# Mutations in a minibinder designed against a bacterial nucleoside deaminase

Target, a bacterial nucleoside deaminase: MRLAIKQARQNTHYPFGAVIVHEESGRVLAEGVNDIGAIPFLHGEMAAIQNYCQRHGNRGFGETTLYTTAEPCPMCMSAIMWSGIPRVVWGTSINGLIRTGYNQILIPAERVARSSTFYRPLMLTGGVLEEETDALFLKADPPDRKSRHKDG

Starting binder, 89 residues: LREFKSILRALRASVANPKIKVSTFLTPDELIPMFEDAAKDPEYAEIASALADAVKRVKAEVEASGEDDDEKIDKALMKAMLKRVLALQ

Predicted structure:
């Protein structure tokens, strides 16, 4: 989790960082940080999965764990599911992000994961280092997210 | 055994910090053999046996009630497993 937080600090307004780790060795295989300014859906998880595929190909996801600073939105969770990543760990929940002022789609990652005919993960684990990830999002002050009726 | 250790680590973390929420997608029929195999290792014998027994009890309750909602079954499994981890710490 701490490496995902390190990645997230590269974006002071949208501190959504993720890392893909080889579970057995603990080696970091890919990293990603939110860049929605460049690509409107480039969340930290999306960036990390893209980076993984570019560096390692579409293989070996079954041996990985994805760590991310916040609960994956339905888009990112779907990408995780199609990648076949069996372990997902996050800090701040979707509800926690709403309370810090971020716009979110209100569908929990667990609900998305259970809404498939194919995805059989080992575990989904939330709330890890939540105090640290909550502080990260609270300190971030996105100019376009001070309104509760946001543009996506 | 590696999968068992991963599950046990997550359960222990959740006991230590209730804000940590864990969900598994493994069925009782998948969990019982995993835990029984882990119980062969002397280091894990007590906790793995306790977890296998907890899953067996939930399996019996699910069969008696006819519950088929995967999310409800997972919540029952997690509640039972967390109780055994807490009791053995």
């Amino acid at each position: 989790m701490r490496l995902a937080i390190k990645q997230a600090r590269q974006n002071t307004h949208y501190p959504f960082g993720a890392v893909i780790v080889h579970e057995e060795s603990g080696r970091v295989l890919a990293e990603g940080v939110n860049d929605i300014g460049a690509i409107p859906f480039l969340h930290g998880e999306m960036a990390a999965i893209q980076n993984y595929c570019q560096r390692h190909g579409n293989r070996g996801f079954g041996e990985t764990t994805l760590y991310t600073t916040a609960e994956p939105c339905p888009m990112c969770m779907s990408a995780i599911m199609w990648s076949g990543i069996p372990r997902v760990v996050w800090g701040t929940s979707i509800n926690g992000l709403i309370r810090t002022g971020y716009n979110q789609i209100l569908i929990p990652a667990e609900r998305v994961a259970r809404s498939s005919t194919f995805y059989r993960p080992l575990m989904l684990t939330g709330g890890v280092l939540e105090e640290e990830t909550d502080a990260l999002f609270l300190k971030a002050d996105p100019p376009d997210r001070k309104s509760r009726h946001k543009d996506g | 055994l590696r999968e068992f250790k991963s599950i046990l680590r997550a359960l222990r973390a959740s006991v230590a910090n209730p804000k940590i929420k864990v969900s598994t997608f493994l069925t009782p029929d998948e969990l019982i053999p995993m835990f029984e195999d882990a119980a062969k290792d002397p280091e894990y014998a007590e906790i793995a046996s306790a977890l296998a027994d907890a899953v067996k009890r939930v399996k019996a309750e699910v069969e008696a009630s006819g519950e088929d909602d995967d999310e409800k079954i997972d919540k029952a499994l997690m509640k039972a497993m967390l109780k055994r981890v807490l009791a053995l710490q």

The site centers on a target strand, M123 to G126, and the loop leading into it, Y119 to L122. Around these lie a helix bearing E110, R111, A113 and R114, a neighboring strand bearing R87, and the residues E23, E24, V128, E130 and E131. In the starting design, binder strand 1 pairs with the target strand through backbone hydrogen bonds, from K21 to target G126 and from S23 to target L124. Binder helix 1 lies against target L122, M123, E23 and E24, while helix 4 faces the target helix.

All structures and binding outcomes described here are computed, and none has been measured. Each variant is compared with its parent, the best design at that point.

## K19H

K19H leaves the binder about as likely to bind as its parent, by the model. K19, in the loop before binder strand 1, forms a salt bridge with target E131, whereas histidine makes a hydrogen bond to target E130. One polar contact appears able to substitute for another here. The parent is retained.

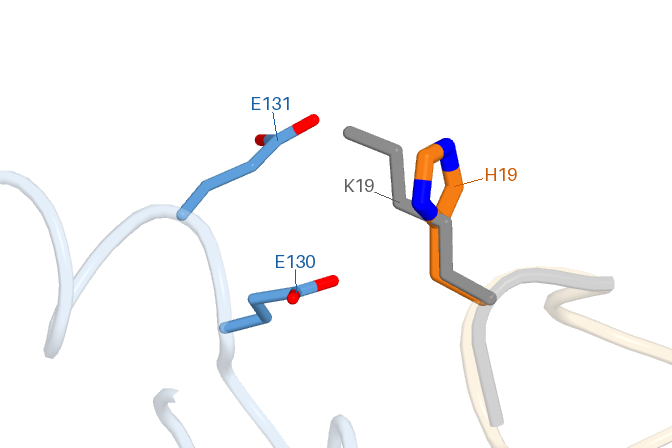
K19H beside target E130 and E131, with the old side chain in gray, the new one in orange and target residues in blue. In every panel, a dashed line is a polar contact in that particular model; only those that persist from model to model count as bonds in the text.

## L26M/E30K

With L26M/E30K, the predicted chance of binding is essentially unchanged. Methionine takes over the leucine's contact with target L122, a conservative exchange in the loop after the binder strand. In helix 2, E30K removes a salt bridge with target R120, and the lysine finds no lasting partner. That bridge may be dispensable in this parent, although the paired mutations could mask each other's effects. Neither is kept.

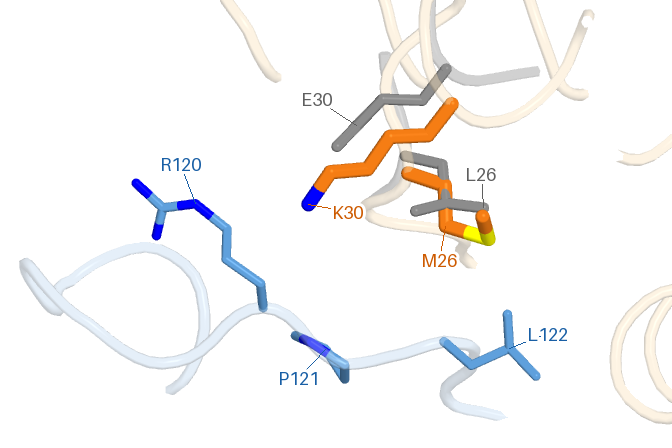
L26M/E30K, shown with target R120, P121 and L122.

## K19N

The model finds K19N no more and no less likely to bind. The short, neutral asparagine gives up the salt bridge with target E131 and only grazes target G126, G127 and E130. Since little replaces the bridge, it probably contributes little, as is common for exposed ion pairs. The parent stands.

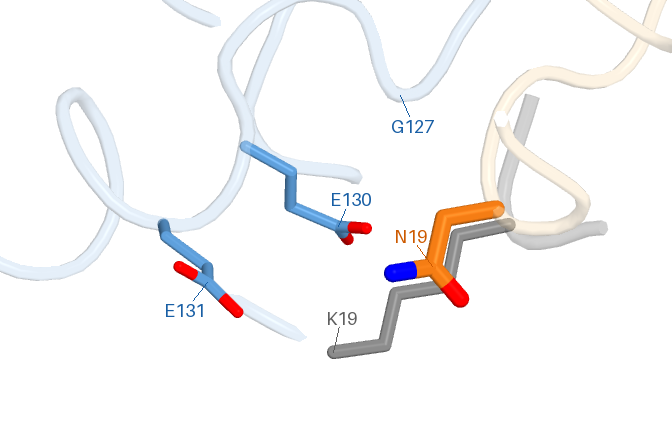
K19N with target G127, E130 and E131.

## F25Y

F25Y makes the binder less likely to bind, by the model. In the parent, this loop phenylalanine sits among target A113, R114, P121 and L124, and its backbone hydrogen-bonds to target R120. The variant cannot be placed reliably on the target, so its contacts are unknown. The added hydroxyl may be hard to accommodate in a snug, largely nonpolar pocket. F25 is retained.

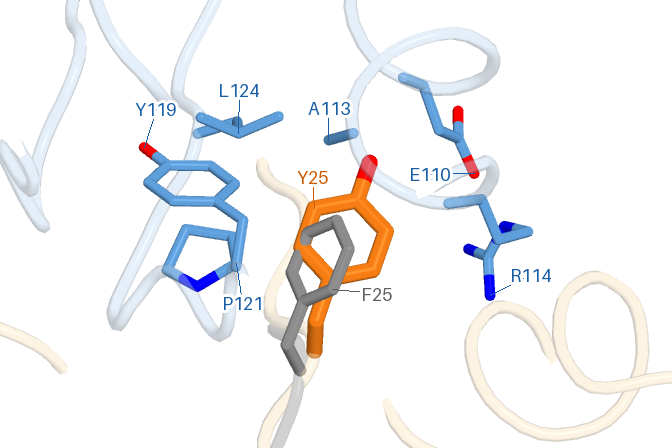
F25Y among target E110, A113, R114, Y119, P121 and L124.

## K19V

For K19V, the modelled likelihood of binding stays about level. Valine rests against target E130 in place of the salt bridge to E131. Elsewhere, binder S6 gains a hydrogen bond to target R87 and F25 adds contacts with target E110 and R120, while binder S23 loses its hydrogen bond to E110 and D74 no longer sits near that acid. These shifts bring no net benefit, and the mutation is dropped.

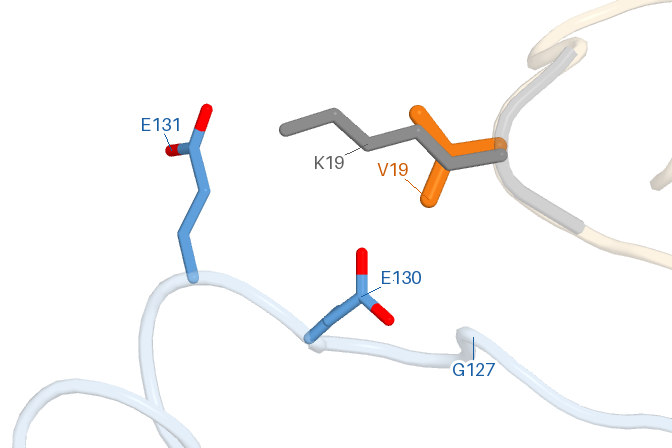
K19V next to target G127, E130 and E131.

## K19I

K19I is likewise predicted to bind about as readily as the parent. Isoleucine leans on target E130, the bridge to E131 is lost, and the rest of the interface shifts as it does with valine. Position 19 thus accepts charged, polar and branched nonpolar side chains, suggesting a peripheral role. Lysine stays.

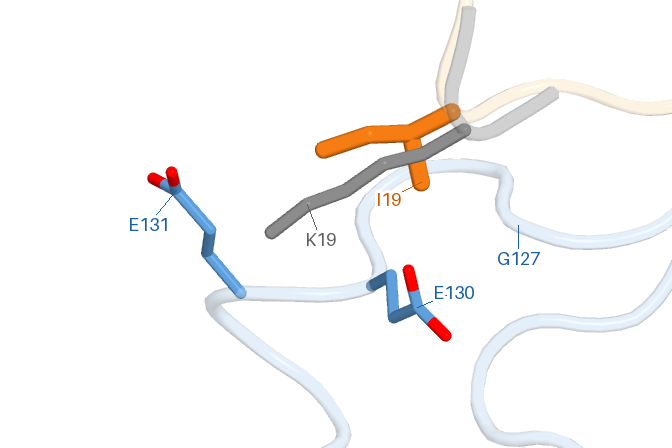
K19I alongside target G127, E130 and E131.

## T24H

T24H has little effect on how likely the design is to bind in the model. T24, just past the binder strand, hydrogen-bonds to the backbone of target L122. Histidine loses this bond but keeps the one from its own backbone to target R114. Meanwhile, the backbone of binder F25 switches its hydrogen bond from target R120 to the backbone of L122, which may compensate. The parent is unchanged.

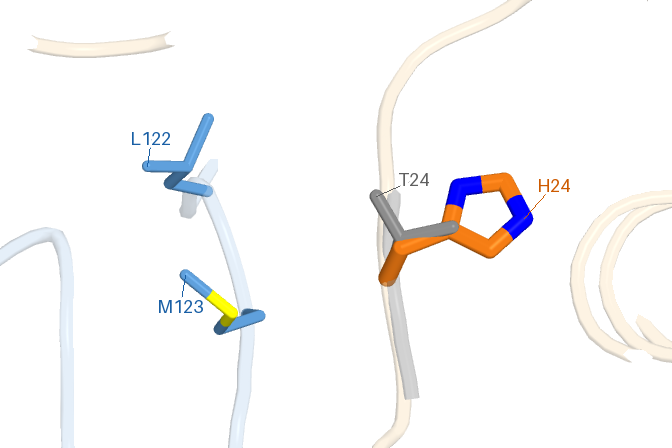
T24H with target L122 and M123.

## E3D

E3D is far more likely to bind, by the model. The glutamate in binder helix 1 makes only glancing contact with target L122, whereas aspartate sits against L122 and forms a salt bridge with target R87. Binder S6 also gains a hydrogen bond to R87, V22 meets target T125, and R2 shifts from target E24 to E23. The hydrogen bond from binder S23 to target E110 is lost.

Because the charge is the same, the gain probably comes from geometry: a side chain shorter by one methylene seems to place its carboxylate where R87 can use it. The S6 bond is unlikely to suffice alone, since it also appears with K19V and K19I. The E3D variant becomes the parent.

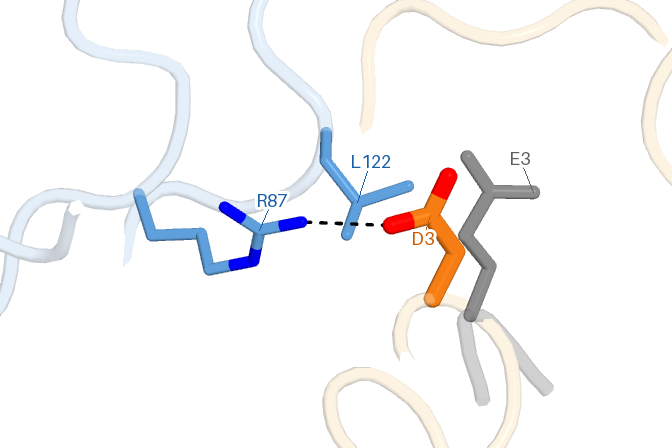
E3D with target R87 and L122.

## R9E

The R9E variant is less likely to bind than this parent, according to the model. R9, in binder helix 1, forms a salt bridge with target E23, and the mutation turns that attraction into a close approach of two acids. Binder S23 regains its hydrogen bond to target E110, but V22 loses target T125 and F25 loses a backbone hydrogen bond with target P121. Repulsion is the simplest explanation, and R9 is kept.

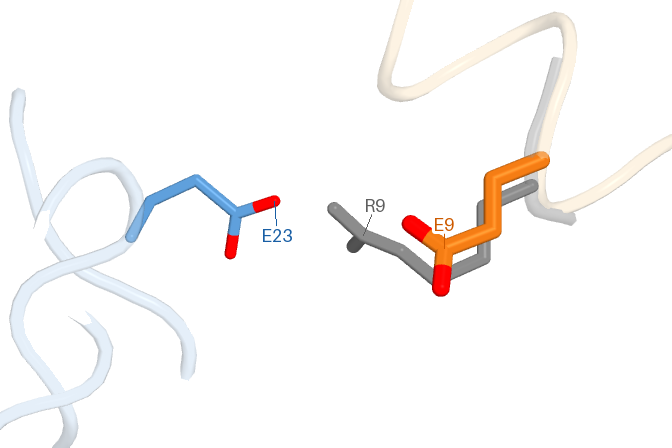
R9E opposite target E23.

## L26Q/A45G

Together, L26Q and A45G make binding more likely in the model. Glutamine preserves the leucine's contact with target L122 and adds a hydrogen bond to the backbone of target R120. It suits this spot, offering methylenes to a nonpolar neighbor and an amide to the main chain. Position 45, in binder helix 3, has no persistent target contact before or after. Binder K19 also recovers its bridge to target E131, and D74 settles against target R114.

The contacts point toward L26Q, but neither mutation is tested alone, so the gain belongs to the pair. Both are carried forward.

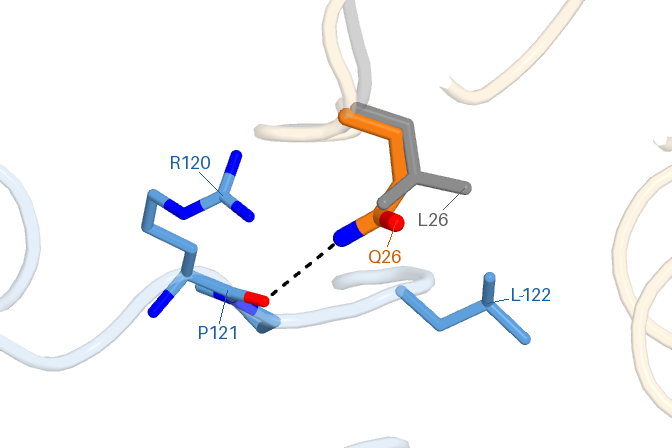
L26Q beside target R120, P121 and L122.

## S23Q

S23Q raises the predicted likelihood of binding. In the parent, this binder strand position engages the target only through backbone pairing with L124. Glutamine keeps the pairing and is long enough to lie against target E110. Binder F25 gains contact with target L124, and K75 forms a salt bridge with E110, although it also comes near the positive target R114. The K19 bridge to target E131 disappears again.

The longer neutral side chain plausibly helps close the space between the binder and the target helix. This variant is the new parent.

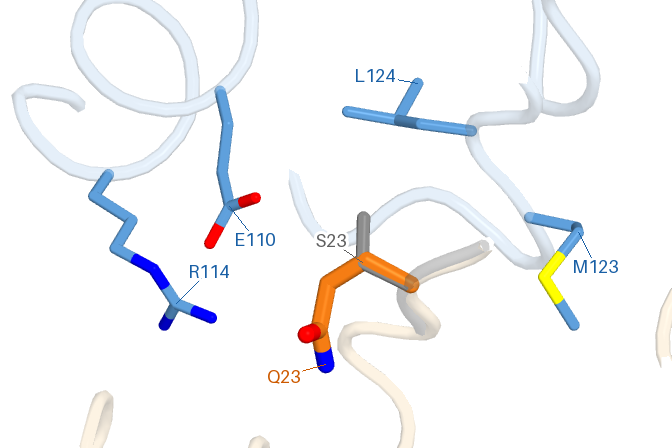
S23Q with target E110, R114, M123 and L124.

## E71G

With E71G, the design is far less likely to bind, by the model. E71, in binder helix 4, forms a salt bridge with target R111 and lies against R114, despite being near the acidic target E110. Glycine offers none of these contacts and may also weaken the helix. The losses spread to binder S6, I7 and V22, which let go of target R87, M123 and T125, respectively. New bonds from binder K19 to target E131 and from Q26 to the target P121 backbone do not make up for them. E71 stays.

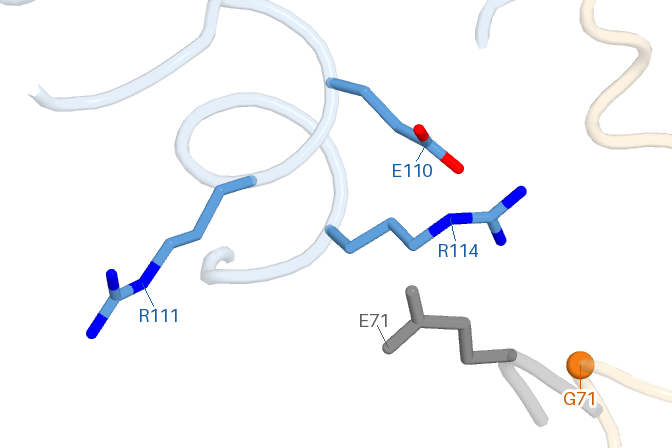
E71G facing target E110, R111 and R114.

## F25Q/E30D

F25Q/E30D lowers the modelled chance of binding. Glutamine retains most of the phenylalanine's neighbors and hydrogen-bonds to both the side chain and backbone of target E110, but it no longer reaches target L124. The shorter D30 only brushes target R120, losing the salt bridge. Binder D74 also loses its close fit against target R114, and K75 its bridge to E110.

Either mutation could be responsible. The tolerance of L26M/E30K in an earlier parent hints that losing the aromatic ring matters more, but does not prove it. Both are discarded.

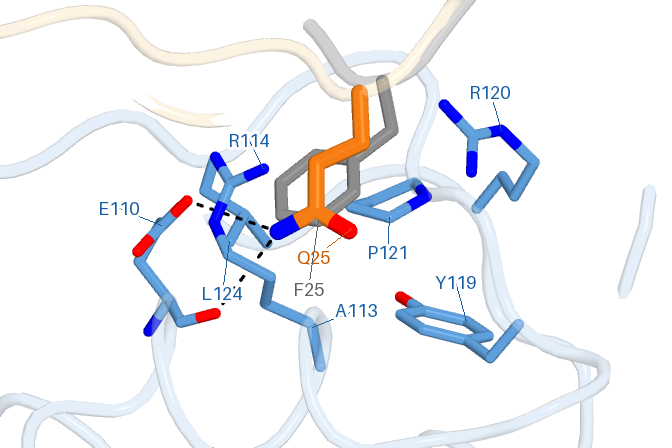
F25Q amid target E110, A113, R114, Y119, R120, P121 and L124.

## Q23R

By the model, Q23R is much less likely to bind. Arginine keeps the backbone pairing with target L124 and the contact with target E110, and even adds a salt bridge to E110. However, binder E71 loses its bridge to target R111, while I7 and V22 lose target M123 and T125. The larger, charged side chain may disturb how the binder sits in a region already holding target R114 and binder K75. A new salt bridge need not improve the interface as a whole, and Q23 is retained.

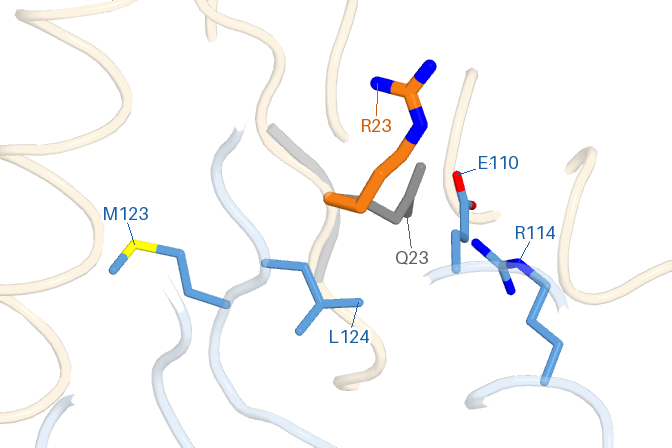
Q23R with target E110, R114, M123 and L124.

## A10M/K75F

The A10M/K75F variant is predicted to be far less likely to bind. In binder helix 1, methionine keeps the alanine's contact with target M123 and extends to T125. In helix 4, phenylalanine forfeits the lysine's salt bridge with target E110, ends its proximity to R114, and makes no stable contact of its own. Crowding at position 10 and the lost bridge are both plausible causes, and this variant cannot separate them. The parent stands.

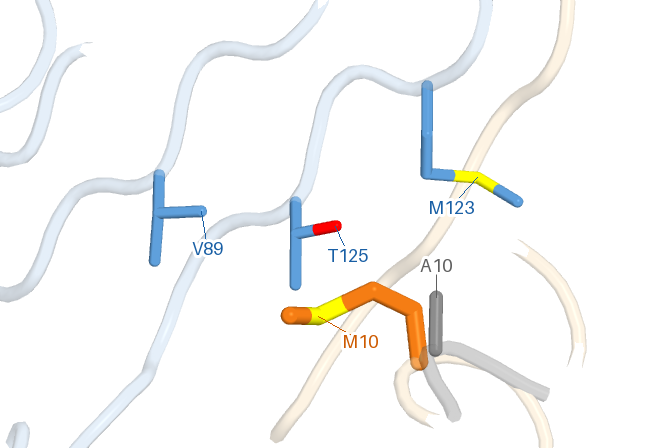
A10M with target V89, M123 and T125.

## I20R

I20R leaves the binder less likely to bind in the model. I20, immediately before the binder strand, makes a nonpolar contact with target V128. Arginine loses it and merely skims target G126 and G127, gaining no charged partner. Unlike position 19, this position appears to benefit from a hydrophobic side chain. Isoleucine is kept.

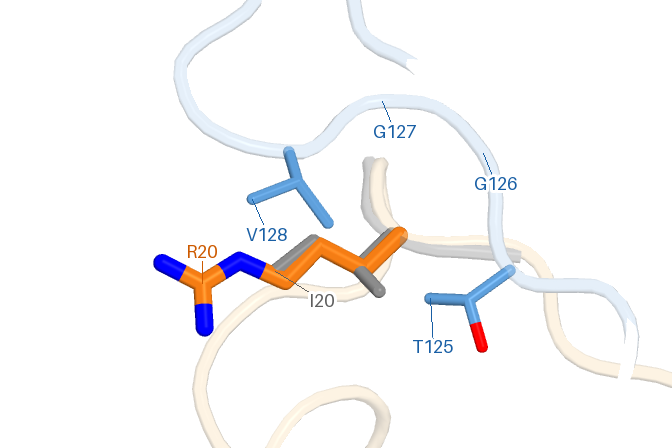
I20R near target T125, G126, G127 and V128.

## E71M

Binding is far less likely with E71M, by the model. Methionine touches target E110 but loses the glutamate's salt bridge with target R111 and its contact with R114. Binder Q23 and Q26 gain hydrogen bonds, yet V22 loses target T125, and F25 loses its contact with target R120 and its backbone bond to P121. Methionine is long and favors helices, so the similar outcome with glycine suggests that the missing carboxylate is the shared problem. The mutation is not kept.

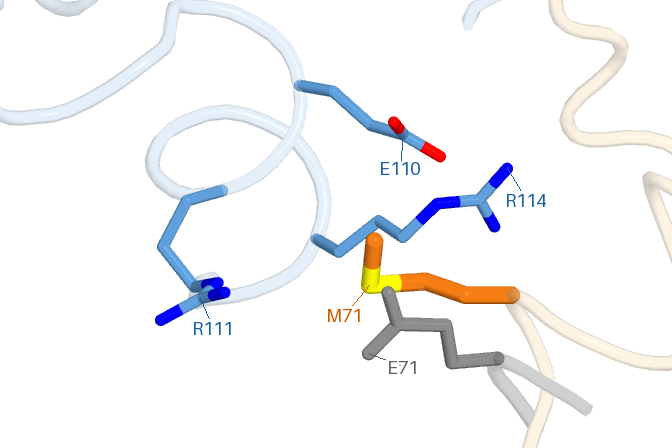
E71M opposite target E110, R111 and R114.

## The final design

The best design is E3D/S23Q/L26Q/A45G. By the model, it is far more likely to bind than the starting design, and its interface is predicted with confidence.

Final sequence: LRDFKSILRALRASVANPKIKVQTFQTPDELIPMFEDAAKDPEYGEIASALADAVKRVKAEVEASGEDDDEKIDKALMKAMLKRVLALQ

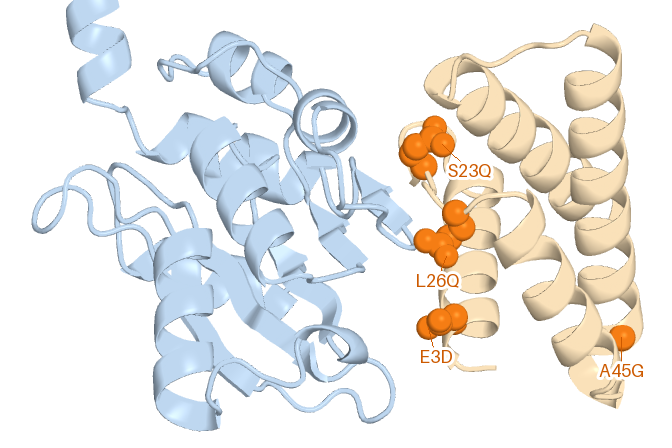
The final complex, with the target in pale blue, the binder in pale orange and side chains that differ from the start as orange spheres.

## What this target wants from a binder

The predictions favor a binder strand paired with target L124 and G126, with nonpolar support on either side. Binder I7, A10, V22 and M78 cover target M123, I20 meets target V128, and F25 fills the pocket bounded by target A113, R114, P121 and L124.

Around this core, they favor precisely placed polar side chains: aspartate at binder position 3 for target R87, arginine at 9 for target E23, and glutamate at 71 for target R111. Neutral glutamine suits position 23, against target E110. Glutamine at 26, reaching the target R120 backbone, is favored as tested together with A45G. Position 19 is permissive, and position 24 accepts histidine.

The predictions argue against tyrosine at 25, an acid at 9, arginine at 20 or 23, and removal of the carboxylate at 71. F25Q/E30D and A10M/K75F are disfavored as pairs. An added hydrogen bond or salt bridge appears to be a poor trade when it costs established contacts elsewhere.